# Minibinder variants against cytosolic iron-sulfur assembly component 2A

Our target is cytosolic iron-sulfur assembly component 2A.

Target sequence: MERVSGLLSWTLSRVLWLSGLFERGAARQPRIMEEKALEVYDLIRTIRDPEKPNTLEELEVVTESCVEVQEINEEDYLVIIRFTPTVPHCSLATLIGLCLRVKLQRCLPFKHKLEIYISEGTHSTEEDINKQINDKERVAAAMENPNLREIVEQCVLEPD

Starting binder: SPFLDAVLPMIEEAYEPLVMIAEMLGLDSPRVRELILRIRDTIEAAKREKEPYIKEMYQRFILRLELRLIAEIIREAQ

Backbone model:
């Protein structure tokens, strides 16, 4: 019991000290908006995978740890999302990225900039895919294609 | 980033005692198990991550989860 209590106290002190390193190391520190990050996650977790009859949460394409919201300025936020597609296809990754962007552009109640990244575990040309899904011109061009637009609409549609 | 690469092992060093403490106290509630697994999975994701922004996001999230696990261990040990 005493050894357990001592180990717990040491561990707590260690975690608090490490947390302080991030606060002190970021002199121009972004404010982390945990409640807004949960709001973002709640919106994206129910998006349907384009290739499977499951949601992104059910397939672990997205998780709570994959979403962060930082305050850039008063009422102006940066949303950062990382996801892991179920298969290492550039077209699937691009399509999931489009779904994330469309859903958040429509449904988030606050002004934001969005950065979306693919997990390293997808293996493909990760840099090119990240460039594509963060490029507003390519996103806009993709949504001009009626077939792609229909697929995205089905994926972001609320279930019921 | 040399800073993020140096800090991640320290974060993992704090996680391992928490798992040991939960085992020694016989804490296996769904809440404790979920936190342990999520911390473990997020540490592994942080080790593989090459983008500095995302790696830092994971590390801050792990630290928050470690604090929640500590609080839950204290609550359930009473």
């Amino acid at each position: 019991m005493e050894r357990v209590s001592g180990l717990l106290s040491w561990t707590l002190s260690r975690v608090l000290w490490l947390s302080g390193l991030f606060e002190r190391g970021a002199a121009r520190q972004p404010r982390i908006m945990e409640e807004k990050a949960l709001e973002v996650y709640d919106l994206i977790r129910t998006i349907r995978d384009p290739e499977k009859p499951n949601t992104l949460e059910e397939l672990e394409v997205v998780t709570e740890s994959c979403v962060e919201v930082q305050e850039i300025n008063e009422e102006d936020y940066l949303v950062i999302i990382r996801f892991t597609p179920t298969v290492p296809h550039c077209s699937l990754a691009t399509l999931i990225g489009l779904c994330l962007r469309v859903k958040l552009q429509r449904c988030l109640p606050f002004k934001h900039k969005l950065e979306i990244y693919i997990s390293e575990g997808t293996h493909s040309t990760e840099e090119d895919i990240n460039k594509q899904i963060n490029d507003k011109e390519r996103v806009a061009a993709a949504m001009e294609n009626p077939n792609l637009r229909e697929i995205v609409e089905q994926c972001v549609l609320e279930p019921d | 980033s040399p800073f993020l690469d140096a800090v991640l092992p320290m974060i993992e060093e704090a996680y391992e005692p928490l798992v040991m403490i939960a085992e020694m106290l016989g804490l296996d509630s769904p809440r404790v198990r979920e936190l342990i697994l999520r911390i473990r999975d997020t540490i592994e994701a942080a080790k593989r991550e090459k983008e500095p922004y995302i790696k830092e996001m994971y590390q801050r999230f792990i630290l928050r989860l470690e604090l929640r696990l500590i609080a839950e261990i204290i609550r359930e040990a009473q």

Every structure and outcome here is a computed prediction, and none has been checked by experiment.

## Binder helices 1 and 3 and the loop after helix 2

We begin with Ala14 to Gln and Leu63 to Phe in the binder. Binding with this pair is predicted to worsen. Originally, Ala14 just grazes the target's Thr11, Arg14 and Val15, while Leu63 rests against its Leu18 and Phe22. The candidate cannot be placed reliably. Larger side chains may crowd this target helix, but we cannot separate their effects. The start remains our incumbent.

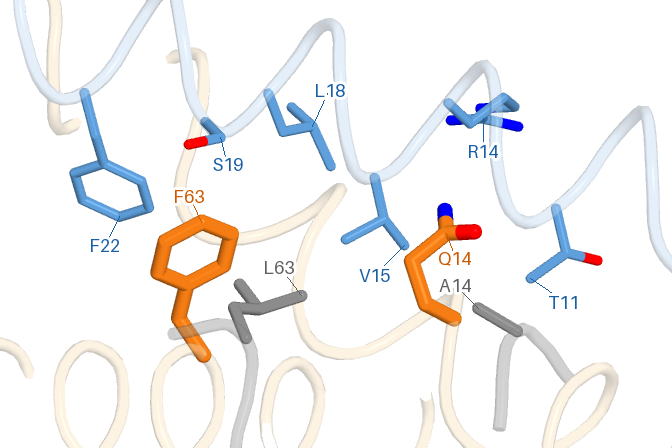
Ala14 to Gln and Leu63 to Phe, old side chains gray and new orange, with target Thr11, Val15, Leu18 and Phe22 in blue. The close-ups each come from a single predicted structure, whose polar contacts are dashed; only those that persist from model to model count as bonds in the text.

Now take Arg48 to Asn and Glu49 to Trp, where helix 2 runs into a loop. Note that the pair is expected to weaken the complex. Both original residues face the target's Arg82, Arg48 as a like charge and Glu49 in a salt bridge. Losing the attraction may outweigh relieving the repulsion, though we have no trustworthy pose to check.

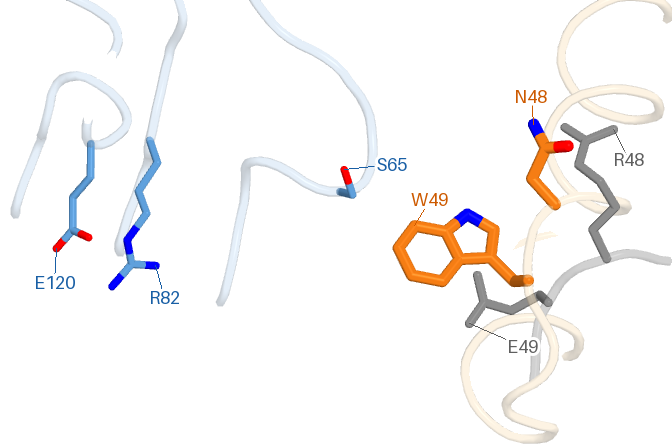
Arg48 to Asn and Glu49 to Trp, with target Ser65, Arg82 and Glu120.

Glu13 to Tyr with Ile54 to Leu renders the binder less potent in prediction. On helix 1, Glu13 only brushes the target's Trp10 and Arg14; on helix 3, Ile54 leans on its Arg82 and Tyr117. The new placement is uncertain, so the cause stays open, and we keep neither substitution.

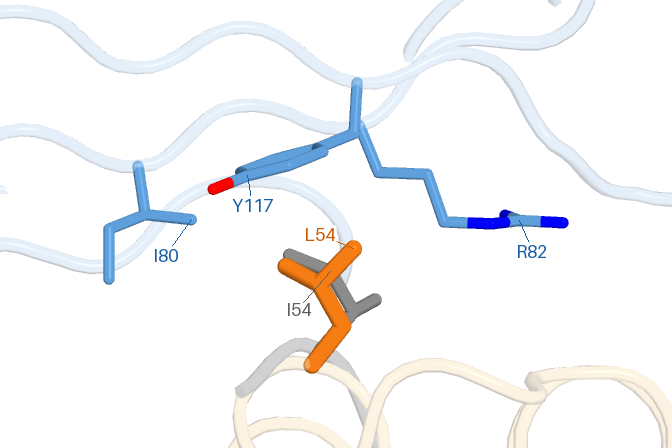
Ile54 to Leu, overlaid on the earlier pose, with target Ile80, Arg82 and Tyr117.

Leu37 to Arg with Ile54 to Arg: a better predicted binder. On helix 2, Leu37 has no lasting partner, and Arg37 approaches the target's like-charged Arg45. Arg54 gives up the isoleucine's packing and only skims target Glu64. Neither contact explains the gain, but the whole binder shifts. It loses contacts with target Arg82, Glu120 and Glu68, while its Tyr53, Met57 and Arg60 engage target Arg31, Glu34 and Glu35, respectively. That repositioning may be the benefit. Both substitutions enter the new incumbent.

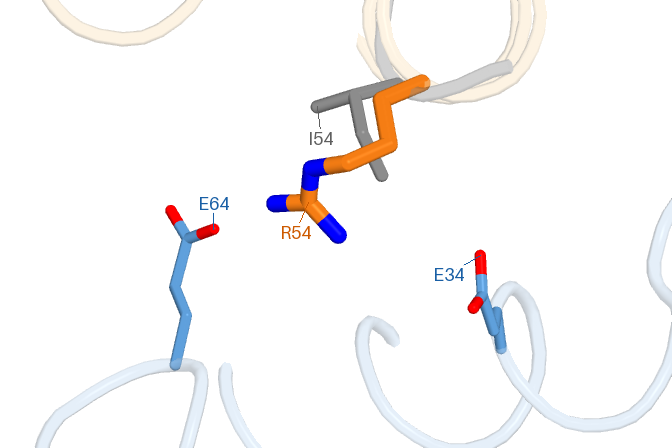
Ile54 to Arg, with the old binder overlaid on the new pose, near target Glu34 and Glu64.

Within the binder, changing Arg31 to Val and Ile73 to Lys greatly decreases predicted affinity. Arg31, on helix 2, lies against the target's Glu158, and Ile73, on helix 3, just reaches its Leu8. No dependable pose emerges. Removing a positive charge near an acid could hurt, and so could adding one beside a leucine.

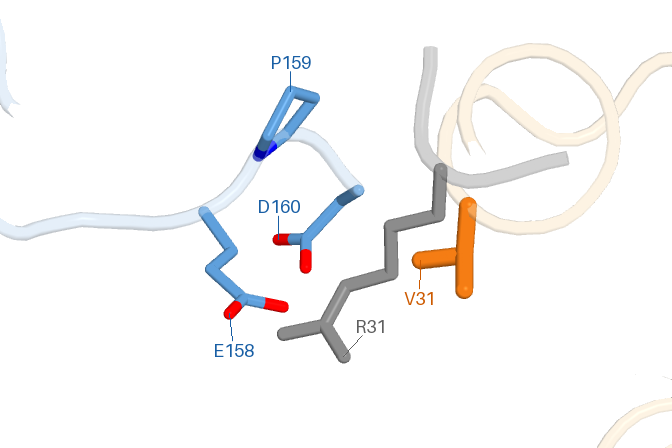
Binder Arg31 to Val, with target Glu158, Pro159 and Asp160.

For Leu63 to Glu alone, the predicted binding outlook is strongly negative. In the incumbent, this leucine nestles among the target's Val15, Leu18 and Phe22; with glutamate, no convincing complex forms. Burying a carboxylate among hydrocarbons is costly, which probably accounts for the drop. Leucine stays.

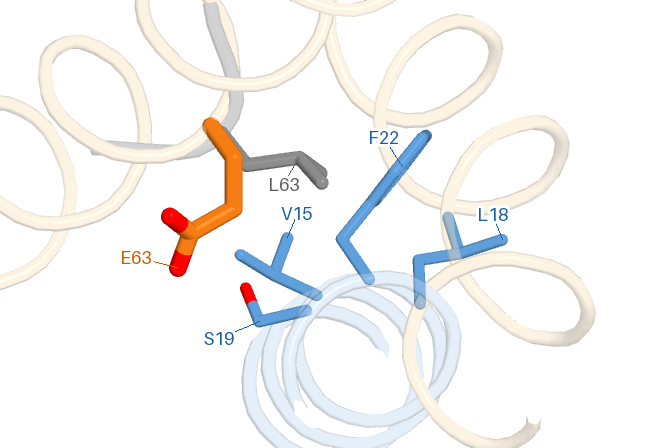
Leu63 to Glu, overlaid on the earlier pose, with target Val15, Leu18 and Phe22.

Binding with Arg54 to Lys is predicted to hold. Lysine turns a glancing contact with target Glu64 into a salt bridge. Elsewhere, binder Arg33 pairs with target Asp160, while binder Met10 slips off target Trp17. Either positive side chain seems acceptable here, and the incumbent keeps arginine.

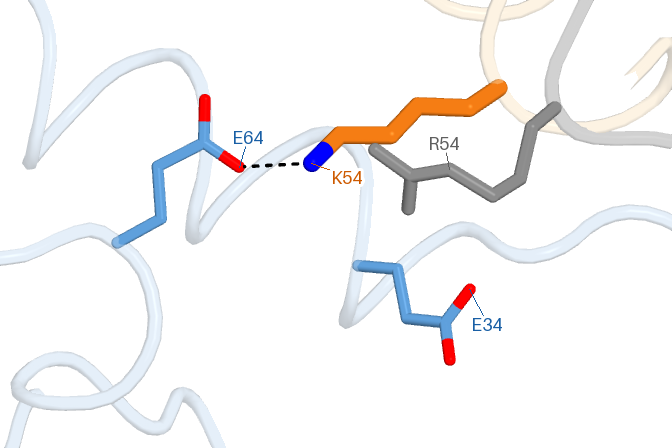
Arg54 to Lys, with target Glu34 and Glu64.

On helix 1, note that Met10 to Trp is expected to strengthen the complex. Methionine touches the target's Trp17 and Leu18; the broader indole keeps those and reaches Leu21 too. Extra hydrophobic coverage plausibly helps in this setting. The bridge from binder Arg33 to target Asp160 also appears, although it brought no net gain in the previous candidate. Trp10 joins the incumbent.

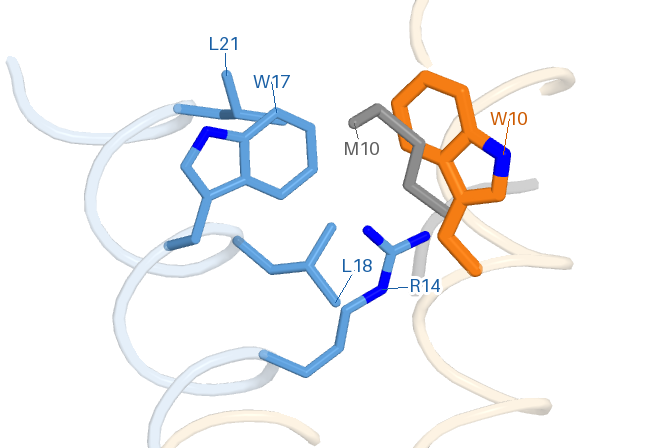
Met10 to Trp, with target Arg14, Trp17, Leu18 and Leu21.

## Around the target's Glu39, Asp42 and C-terminal tail

Leu65 to Phe, on helix 3, renders the binder far less potent, as modelled. Leucine makes no persistent target contact, and phenylalanine scarcely reaches Asp42. Binder Arg64 gains a bridge to target Glu39, but helix 2 loosens: its Glu34, Arg37 and Arg38 lose contacts with target Lys103, Thr46 and Glu39, respectively. The harm therefore looks indirect, perhaps because the ring disturbs how the helices sit.

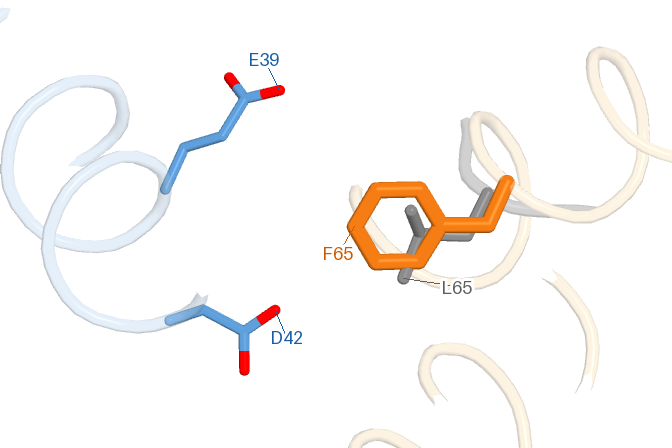
Leu65 to Phe, with target Glu39 and Asp42.

Ala45 to Arg, on helix 2: a far better binder, by prediction. Alanine has no steady partner, whereas arginine reaches the target's Asp42 to form a salt bridge, despite lying near the target's own Arg45. Meanwhile, binder Arg33 hydrogen-bonds to the backbone of target Glu158 and Pro159 and settles against Asp160. The new bridge and this hold on the tail may both contribute. We carry the substitution forward.

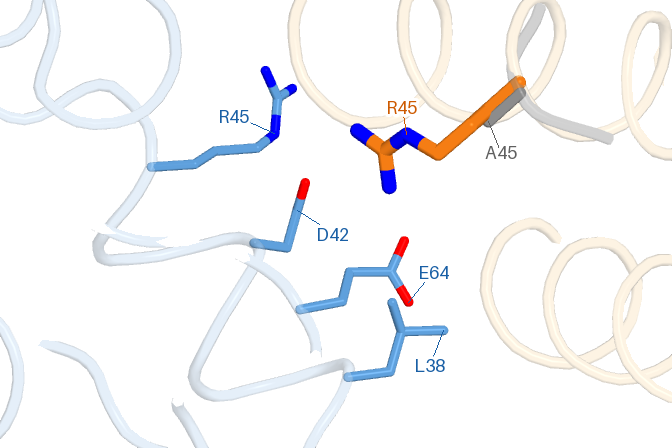
Ala45 to Arg, with target Leu38, Asp42, Arg45 and Glu64.

Within the binder's helix 2, the Glu34 to Arg change decreases computed affinity. Glutamate bridges to target Lys103 but sits beside the like-charged Glu158. Arginine pairs with Glu158 instead, and binder Arg37 picks up target Pro159. However, the Lys103 bridge goes, along with binder Arg33's backbone bonds and packing on the tail. Fixing one repulsion apparently costs more than it returns.

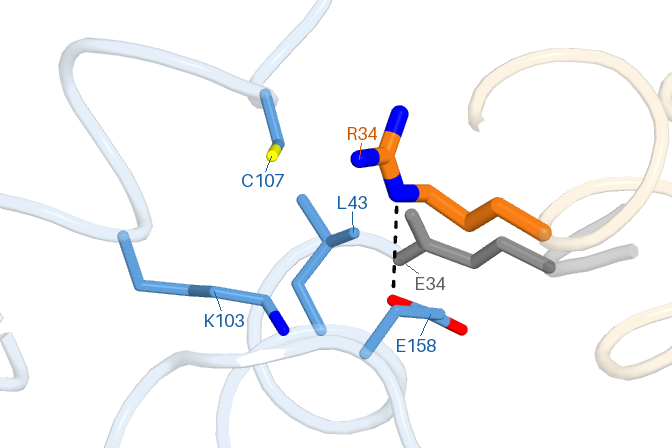
Binder Glu34 to Arg, with target Leu43, Lys103, Cys107 and Glu158.

One turn along, Arg38 to Leu has a strongly negative predicted binding outlook. Arginine bridges to the target's Glu39 and Asp42 while lying against Leu43. Leucine keeps Leu43 and adds Cys107, but cannot pair with acids, and binder Arg33 again loses its backbone bonds to the tail. Although binder Arg64 picks up target Glu39 and Pro109, the charge at position 38 seems hard to replace.

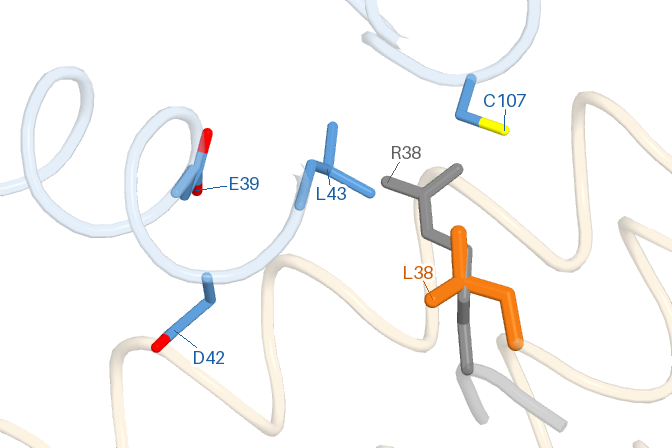
Arg38 to Leu, with target Glu39, Asp42, Leu43 and Cys107.

Binding with Phe61 to Met and Arg68 to Glu, both on helix 3, is predicted to worsen sharply. Phenylalanine covers the target's Leu38, Glu39 and Asp42, of which methionine retains only Asp42. At position 68, a salt bridge to target Glu39 becomes a meeting of like charges. Binder Phe3 and Arg60 also lose contacts with target Phe22. Either substitution, or both, could be responsible.

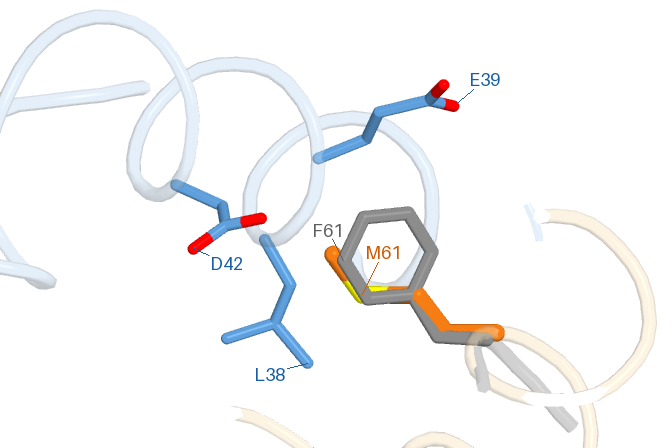
Phe61 to Met, with target Leu38, Glu39 and Asp42.

Back on helix 2, note that Arg37 to Ser is expected to weaken the complex. By now this arginine hydrogen-bonds to target Thr46 and bridges to Glu158. The short serine holds nothing consistently, and binder Arg33's hold on the tail loosens too. Arginine's reach seems worth its closeness to target Arg45, so the incumbent stands.

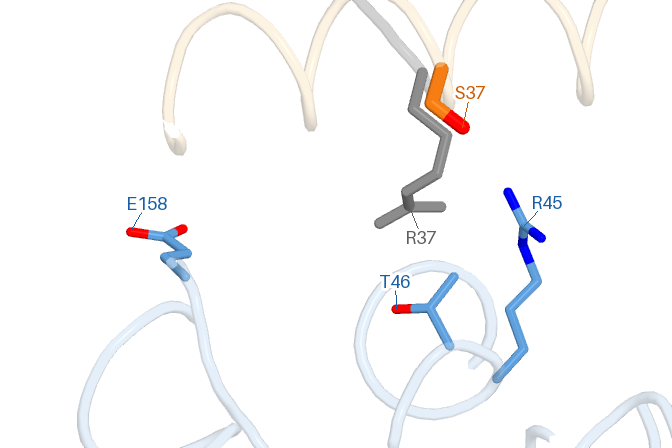
Arg37 to Ser, with target Arg45, Thr46 and Glu158.

## The target's N-terminal helix and Arg45

Trp10 to Gln with Asp41 to Glu renders the binder neither more nor less potent in prediction. In this incumbent, Trp10 touches target Trp17 and Leu18, no longer Leu21. Glutamine keeps Leu18 and hydrogen-bonds to target Arg14, perhaps offsetting the lost packing. On helix 2, either acid at position 41 bridges to target Arg45. Position 10 thus may not need a ring, although the substitutions could mask each other. Neither is kept.

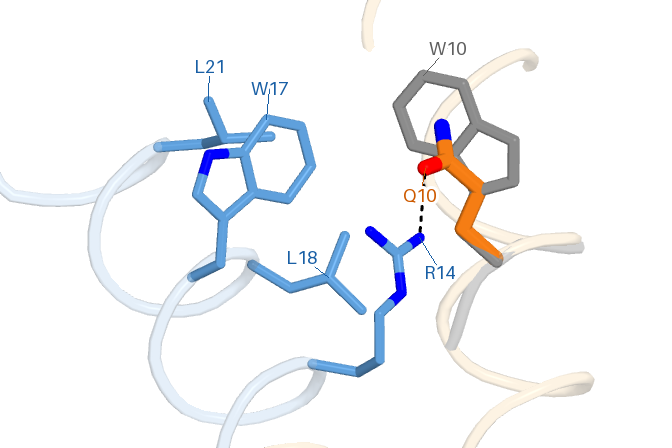
Binder Trp10 to Gln, with target Arg14, Trp17, Leu18 and Leu21.

Leu18 to Asn, on binder helix 1: essentially no change in predicted binding. Both side chains rest on target Thr11, and asparagine adds a hydrogen bond to it. The backbone of binder Ala14 also bonds to Thr11, and binder Ile73 meets target Leu8. The new bonds may merely repay the cost of shedding water. The incumbent keeps leucine.

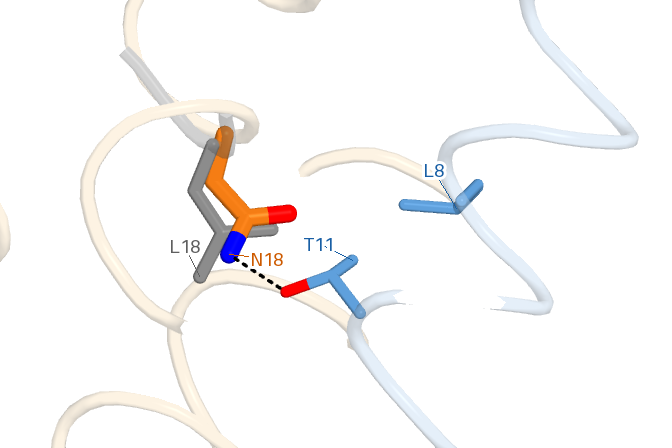
Binder Leu18 to Asn, with target Leu8 and Thr11.

## The whole interface

Our best design carries Met10 to Trp, Leu37 to Arg, Ala45 to Arg and Ile54 to Arg. It is predicted to bind far better than the start, with a confidently modelled interface.

Its sequence: SPFLDAVLPWIEEAYEPLVMIAEMLGLDSPRVRELIRRIRDTIERAKREKEPYRKEMYQRFILRLELRLIAEIIREAQ

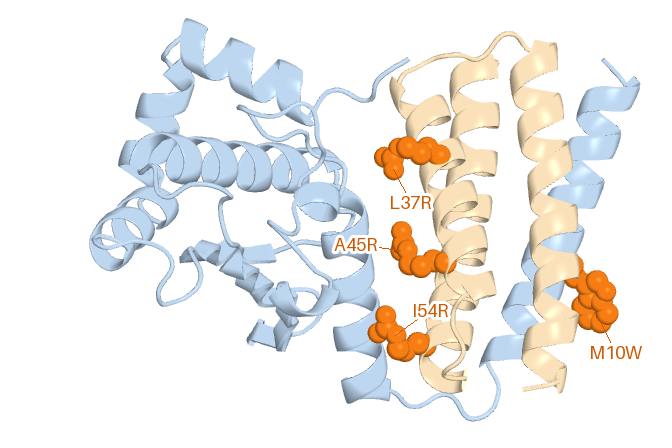
The final complex, target pale blue and binder pale orange, with side chains that differ from the start as orange spheres.

So what does this target want? Along its N-terminal helix, the predictions favor a largely hydrophobic face. Binder Phe3, Leu4, Val7 and Leu63 gather around target Phe22, while binder Ile21, Leu67, Ile70 and Ile74 cover the stretch from Val4 to Leu16. Positions 10 and 18 appear to tolerate amides that find hydrogen-bond partners.

Across the target's acidic surface, the predictions favor long, positive side chains: binder Arg38, Arg45 and Arg68 around Glu39 and Asp42, binder Arg33 and Arg37 at the tail, and arginine or lysine at position 54 near Glu64. Binder Phe61 supplies broad packing alongside them. Acids suit binder positions 34 and 41, which face target Lys103 and Arg45.

The predictions argue against an acid at position 63, a bulky ring at 65, and uncharged replacements at 37 or 38. They also disfavor improving one local contact at the expense of helix 2's wider hold on the target.